Mutating a nanobody against a TfoX/Sxy family protein

An arginine on a helix was the most distinctive residue of this site, a long, charged side chain beside a patch of small and aliphatic ones. It belonged to the target, a TfoX/Sxy family protein from Rhodobacterales, and the binder was a 122-residue nanobody. All structures and effects on binding described here were predicted by computer, not measured.

Target sequence: MPKSDPDDLQSLRNIGPAMAQSLRKAGIKTASDLRELGADQAYIALLRSGVSPHFIMYYVLHMALQGRAWNDCKGAEKVQLRASFDQICNDHYDPDRSEFERQMDILGLRAK

Starting nanobody: EVQLQASGGGLVQAGGSLRLSCAASGSIYGTIRWAWYRQSPGKERELVAKSVGGSTSYADSVKGRFTISNDAAKNTVDLQMNSLKPEDTAVYYCNADFLAYVGRKLRLLFVWGQGTQVTVSS

Here is the predicted structure of the unmutated complex.
Amino acid sequence: MPKSDPDDLQSLRNIGPAMAQSLRKAGIKTASDLRELGADQAYIALLRSGVSPHFIMYYVLHMALQGRAWNDCKGAEKVQLRASFDQICNDHYDPDRSEFERQMDILGLRAK
Amino acid sequence: EVQLQASGGGLVQAGGSLRLSCAASGSIYGTIRWAWYRQSPGKERELVAKSVGGSTSYADSVKGRFTISNDAAKNTVDLQMNSLKPEDTAVYYCNADFLAYVGRKLRLLFVWGQGTQVTVSS
Repeated sequence: MPKSDPDDLQSLRNIGPAMAQSLRKAGIKTASDLRELGADQAYIALLRSGVSPHFIMYYVLHMALQGRAWNDCKGAEKVQLRASFDQICNDHYDPDRSEFERQMDILGLRAK
Repeated sequence: EVQLQASGGGLVQAGGSLRLSCAASGSIYGTIRWAWYRQSPGKERELVAKSVGGSTSYADSVKGRFTISNDAAKNTVDLQMNSLKPEDTAVYYCNADFLAYVGRKLRLLFVWGQGTQVTVSS
């Protein structure tokens, strides 16, 4: 898609070629997809596609969807985003954990 | 709405082969990750194979014997299991990450299939 296309991922502030490629590999192909999915689910998709946790990448997504510069995130907002990032990584990034057991519990597929 | 259905399990003699298949149903926009896991009695579940963005990886215990492959048009993933050993006896589970529409919203879904029993006799 041309860079001037408003639905191109790189039309979003802070989203460069490398981030756009990572998003496309996670199945997020357009700015509309990213807006609809939201920053948290988009970041989870990146983790599940094999991207290692990086806090800056996480809050860049939040800033991009708000049209804000990536370095505008400071103070209490950054603290809240760090807490969300840590929770997301704990819940969704651990390729060596028993992810099967976590999802079976979430879906209620285990007898008790 | 998105469901995974695994099939192809059964009883086979050591040295034999089986092919497991897992089919997804529902309004799938795209697939991020496919995986096969297994669980033997008295043991923790283990990742057997995964496919992410065309890259595959395998547990050391199955490397060279098992092959994961997927068909994007059919929304299926297979596990070809060759040179089977009694130690491969387990319930096998397919698992995937999808982007799918739930109503009119695009969502990330993490979905497990029902298990299929593989029994390898000596």

Numbering runs sequentially along each chain, with no antibody scheme. In the starting model that arginine, Arg48, formed a salt bridge with the binder's Asp97, touched its Ile32 and Phe110, and lay near its like-charged Arg33. The CDR3 leucines at 99, 106 and 108 covered the neighboring surface, including target Gly27, Glu36, Leu37, Ile44 and Ala45.

Applied to the starting nanobody, Leu106→Tyr with Leu108→Ile strongly disfavored predicted binding. Tyr106 still lay against target Asp33 and Glu36 and reached Leu37, but lost the leucine's backbone hydrogen bond to Glu36. Ile108 kept its backbone bond to target Gln41 and its packing against Ile44 and Ala45. The nanobody shifted and gained contacts around target Pro95 and Asp96, evidently without compensating. Neither mutation could be blamed separately.

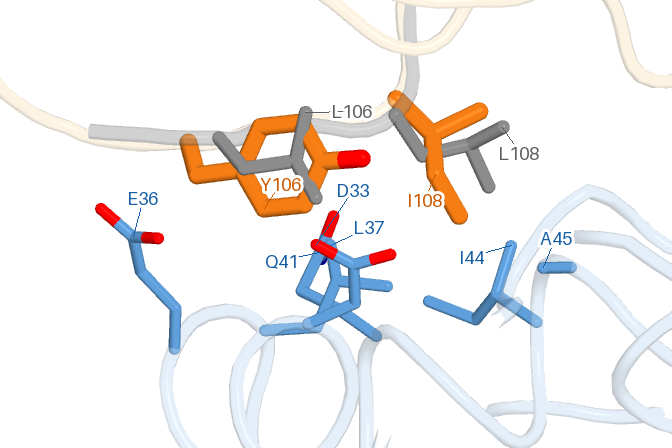
Leu106→Tyr and Leu108→Ile near target Glu36, Leu37, Gln41 and Ile44, with old side chains gray, new ones orange and target residues blue. Each close-up shows one of several predicted models, with close polar atoms joined by dashes; the text goes by what most predictions agree on, which may be fewer bonds.

With Asp97→Ser and Leu106→Ile, the predicted affinity fell. Serine gave up the salt bridge and only grazed target Arg48, while Ile106 packed against target Asp33 and Leu37 without the backbone bond to Glu36. Either lost polar interaction could have accounted for the drop.

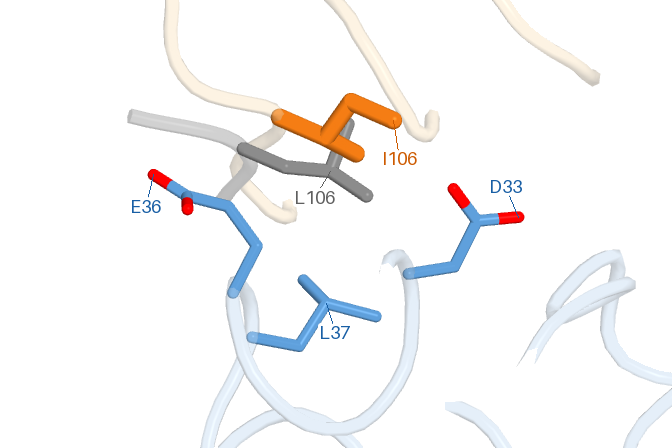
Leu106→Ile beside target Asp33, Glu36 and Leu37.

Introduced alone into the starting sequence, Leu106→Pro produced a loss in modelled binding. Proline touched target Asp33, Glu36 and Leu37, but it has no backbone NH to donate, and the bond to Glu36 disappeared. So did the hydrogen bond from binder Tyr29 to target Asp33. The packing probably could not make up for those bonds.

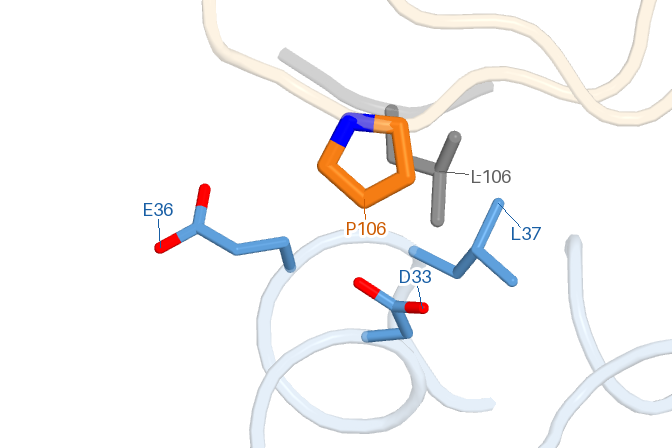
Leu106→Pro beside target Asp33, Glu36 and Leu37.

The pair Lys50→Asp and Leu99→Asn was predicted to disfavor binding heavily. Lys50 in CDR2 had only brushed target Pro95, whereas Leu99 had rested on Gly27, Ile28 and Leu37. The mutant could not be placed reliably, so its contacts were unknown. A polar amide on that nonpolar patch seemed a likely cost, as did the charge reversal near target Asp96.

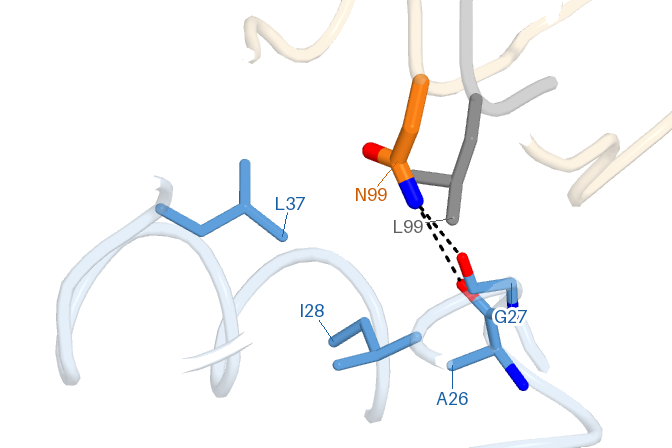
Leu99→Asn with target Ala26, Gly27, Ile28 and Leu37.

With Tyr29→Lys in CDR1, the computed affinity stayed about where it was. A hydrogen bond to target Asp33 became a salt bridge to the same residue, apparently an even trade. The starting sequence remained the working design.

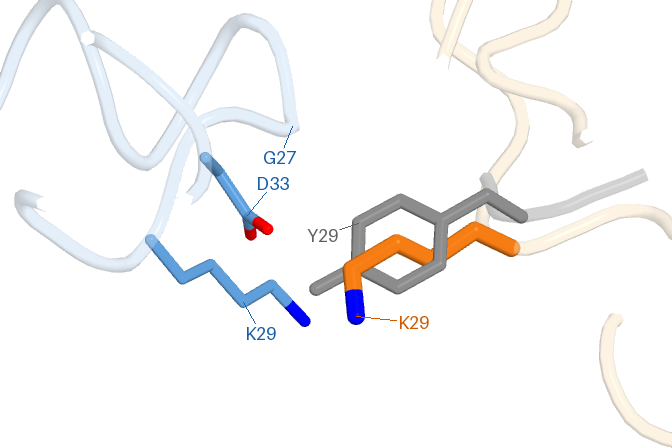
Binder Tyr29→Lys near the target's Gly27, Lys29 and Asp33.

Introduced into the working design, Leu108→Val produced a predicted gain in binding and was carried forward. Valine kept the backbone bond to target Gln41 and the packing on Ile44 and Ala45, but the nanobody settled differently. Its Tyr101 now hydrogen-bonded to target Glu36, and its Val52 reached target Lys25. Binder Leu106 left target Asp33 and lay on Glu36 and Leu37 without its earlier backbone bond, so that bond was not indispensable. The shorter side chain at 108 may have allowed a better fit against the helix.

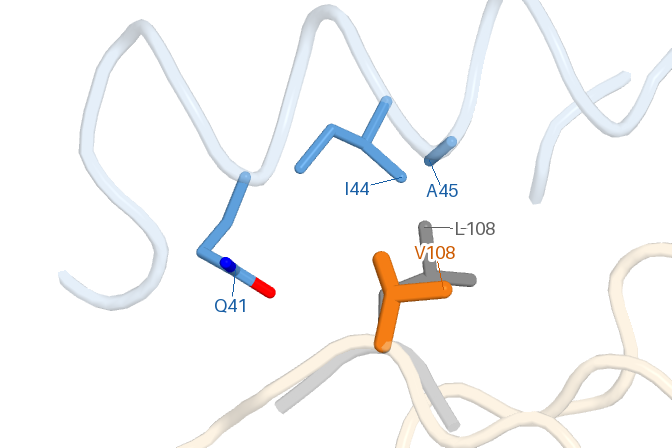
Leu108→Val against target Gln41, Ile44 and Ala45.

Applied to this new working design, Asp97→Met with Leu106→Trp sharply disfavored modelled binding and left no dependable pose. Methionine could not replace the charge pairing with target Arg48, and tryptophan may have been too bulky for the leucine's place on target Glu36 and Leu37.

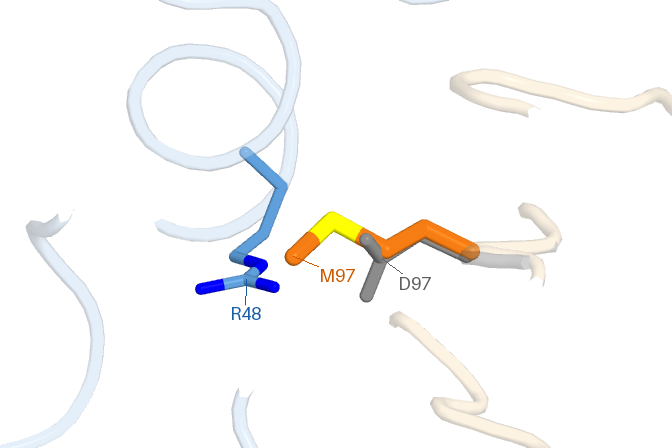
Asp97→Met near target Arg48, with the mutant laid onto the earlier design's pose.

With Leu99→Ile, the expected affinity hardly moved, and the mutation was not kept. Isoleucine held on to target Gly27 and Leu37 but let go of Ile28, suggesting that this patch accepted either aliphatic shape.

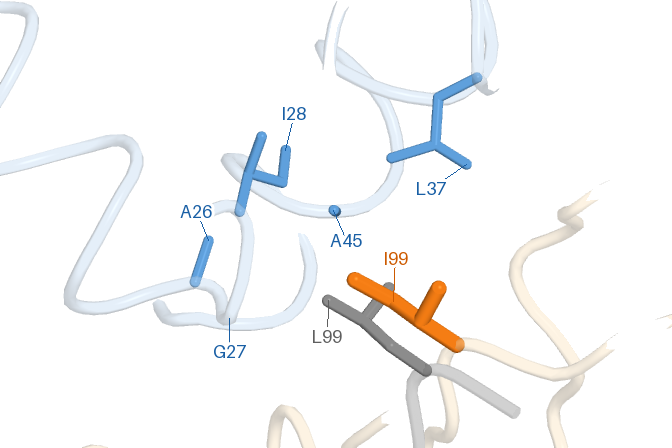
Leu99→Ile among target Ala26, Gly27, Ile28, Leu37 and Ala45.

Introduced together, Arg33→Lys, Asn95→Pro, Asp97→Asn and Leu99→Arg produced a large loss in predicted binding, with no trustworthy placement on the target. Asn97 removed the charge facing target Arg48, and Arg99 put a charge where leucine had covered nonpolar surface. Lys33 preserved its position's charge, while Pro95, replacing a residue with no steady target contact, might have distorted the base of CDR3. These effects could not be separated.

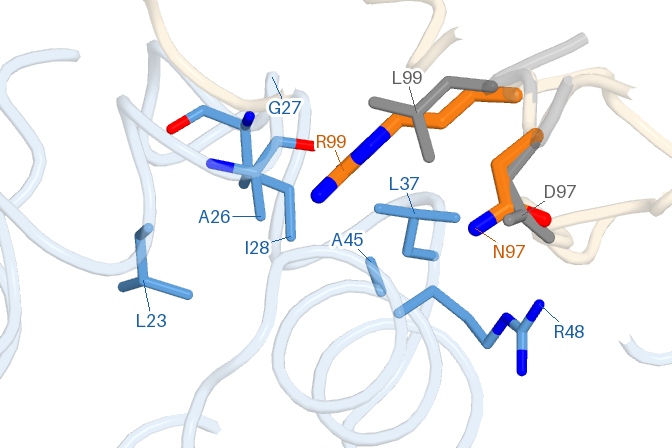
Leu99→Arg and Asp97→Asn laid onto the earlier design's pose, near target Ile28, Leu37 and Arg48.

The combination of Ile32→Thr, Gly53→Ser, Tyr101→Thr and Phe110→Tyr strongly disfavored computed binding. Ile32 had nestled among target Ala26, Ala45, Arg48 and Ser49, so a smaller, more polar threonine was a plausible cost. Shortening Tyr101 could also have broken its bond to target Glu36. Gly53 had only skimmed target Lys25, and Phe110 had lain against Arg48, Ser98 and Glu99. With no reliable model of the mutant complex, the cause stayed uncertain.

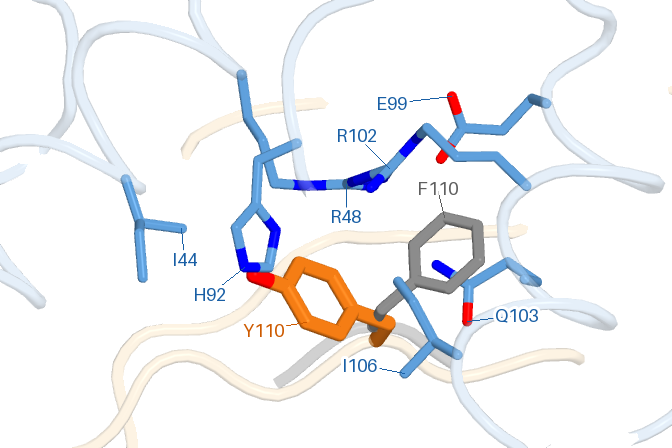
Phe110→Tyr with nearby target residues including Arg48, His92, Glu99 and Gln103.

With Arg33→Trp and Leu106→Glu, the predicted affinity fell steeply, and no convincing pose emerged. Tryptophan removed a like charge near target Arg48 but added a large ring. Glutamate put an acid where leucine had touched target Glu36 and Leu37, plausibly replacing packing with repulsion.

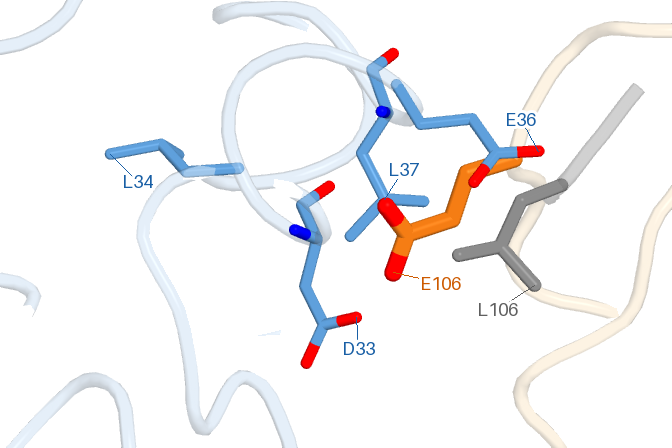
Leu106→Glu laid onto the earlier design's pose, beside target Asp33, Leu34, Glu36 and Leu37.

Introduced into the working design, Lys105→Arg produced essentially no net change in predicted binding. Neither side chain made steady contact with the target from this CDR3 position, and lysine stayed.

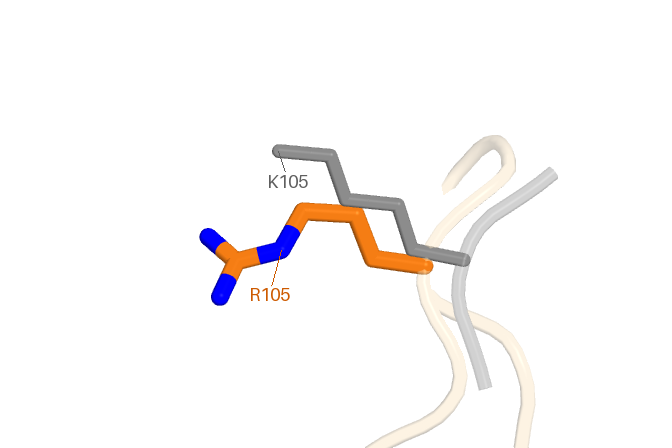
Lys105→Arg, with no target residue close enough to be drawn.

Applied on its own, Phe110→Asp was roughly binding-neutral in the prediction and was not adopted. Aspartate scarcely reached target Arg48 and gave up the ring's contacts with Ser98 and Glu99, while binder Trp112 came off target Phe100. However, binder Arg33 gained a salt bridge to target Asp96, which may have offset the lost packing.

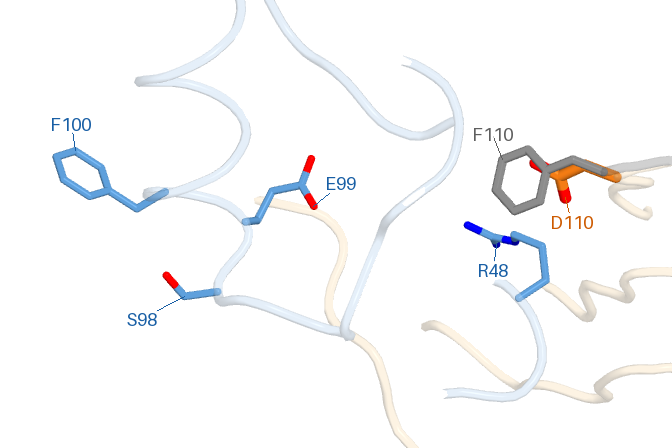
Phe110→Asp near target Arg48, Ser98, Glu99 and Phe100.

With Tyr29→Lys, Leu99→Ile, Tyr101→Arg and Phe110→Asn, the modelled affinity rose, and all four joined Val108 in the working design. Lys29 and Arg101 formed salt bridges with target Asp33 and Glu36, respectively, where the tyrosines had made hydrogen bonds. Ile99 covered target Gly27 and Leu37, and Asn110 made only glancing contact with Arg48. The framework's Arg45 and Trp112 left target Phe100, while binder Arg33 gained a salt bridge to target Asp96 and a hydrogen bond to the backbone of Pro95. Better charge matching was a reasonable explanation, but no single mutation could take the credit, and those at 29 and 99 had each been neutral alone.

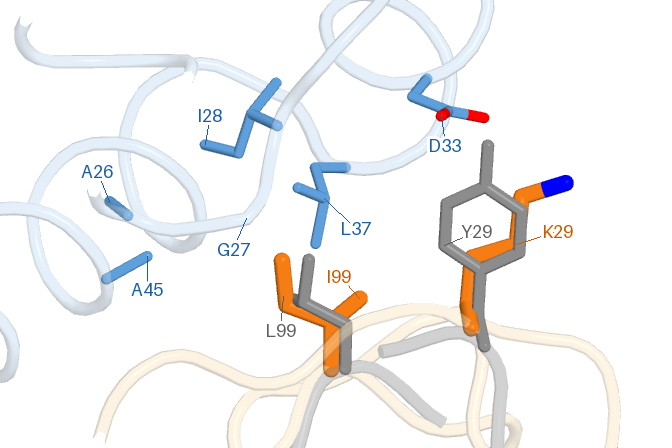
Leu99→Ile and Tyr29→Lys with target residues including Gly27, Ile28, Asp33 and Leu37.

Introduced into this updated background, Lys105→Arg produced no appreciable change in expected binding. The position still had no steady partner on the target, and the mutation was left out.

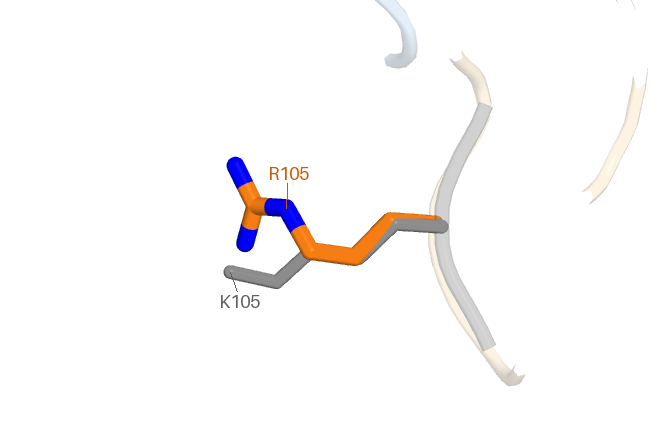
Lys105→Arg on the binder, with no target residue within drawing range.

Applied to the working design, the reversions Val108→Leu and Asn110→Phe greatly disfavored predicted binding. Leucine packed against target Gln41, Ile44 and Ala45 but lacked the backbone bond to Gln41, and phenylalanine lay against target Glu99, Phe100 and Gln103. Binder Leu106 regained target Asp33, but the binder's Arg33 lost its bond to target Pro95, its Leu47 left Asp96, and its Arg107 left Gln41. The larger side chains seemed to gain local packing at the expense of the wider fit. That agreed with the earlier preference for valine, though this pair did not isolate it.

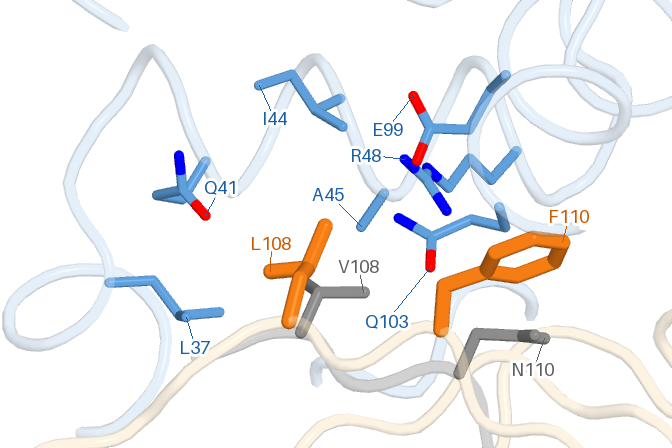
Val108→Leu and Asn110→Phe near target Gln41, Ile44, Ala45, Arg48, Glu99 and Gln103.

With Gly30→Ser and Gly53→Asp, the predicted affinity rose, and both were kept. Each glycine had hardly touched the target. In CDR1, Ser30 now packed against target Gly27 and hydrogen-bonded to its backbone, while in CDR2, Asp53 lay against target Lys25. Their opposite charges may have helped that pair, although no salt bridge was seen. Either mutation, or both, could have supplied the gain by turning a near miss into a contact.

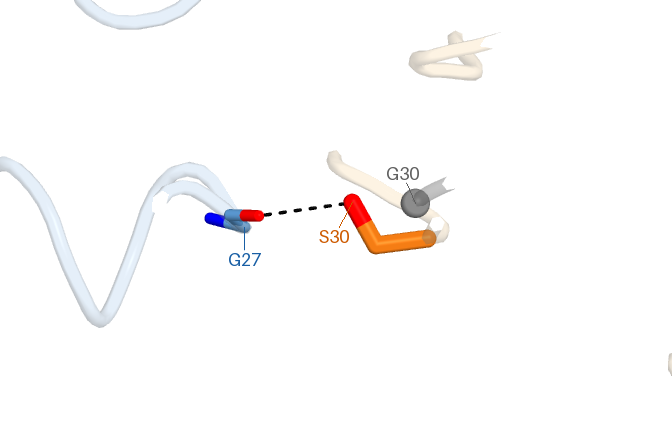
Gly30→Ser beside target Gly27.

That mutant was the best design overall, with far better predicted binding than the start. It carried Tyr29→Lys, Gly30→Ser, Gly53→Asp, Leu99→Ile, Tyr101→Arg, Leu108→Val and Phe110→Asn, and its interface was modelled with confidence.

Final nanobody: EVQLQASGGGLVQAGGSLRLSCAASGSIKSTIRWAWYRQSPGKERELVAKSVDGSTSYADSVKGRFTISNDAAKNTVDLQMNSLKPEDTAVYYCNADFIARVGRKLRVLNVWGQGTQVTVSS

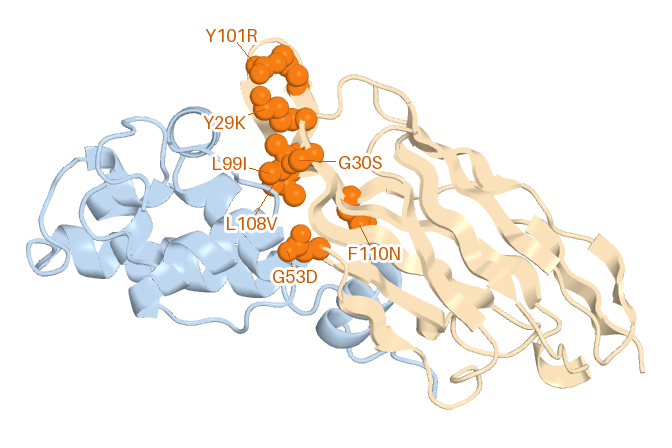
The whole final complex, with the target pale blue, the binder pale orange and side chains that differ from the start as orange spheres.

For this target, the predictions favored a compact aliphatic center. On the binder, that meant Ile32 against target Ala26 and Ala45, leucine or isoleucine at 99 over Gly27 and Leu37, Leu106 against Glu36 and Leu37, and Val108 on Ile44 and Ala45 with its backbone bonded to Gln41. Only the valine's benefit was isolated by a single mutation.

Around that center they favored complementary charges: binder Asp97 for target Arg48, Lys29 and Arg101 for target Asp33 and Glu36, and Arg33 and Lys50 for target Asp96. The binder's Ser30 and Asp53 together filled gaps at the edge, and its position 110 did not need an aromatic ring. The changes to avoid, judged mostly from combined mutations, were removing the acid at 97, putting polar or charged side chains at 32 or 99, replacing Leu106, and restoring bulk at 108 and 110 together.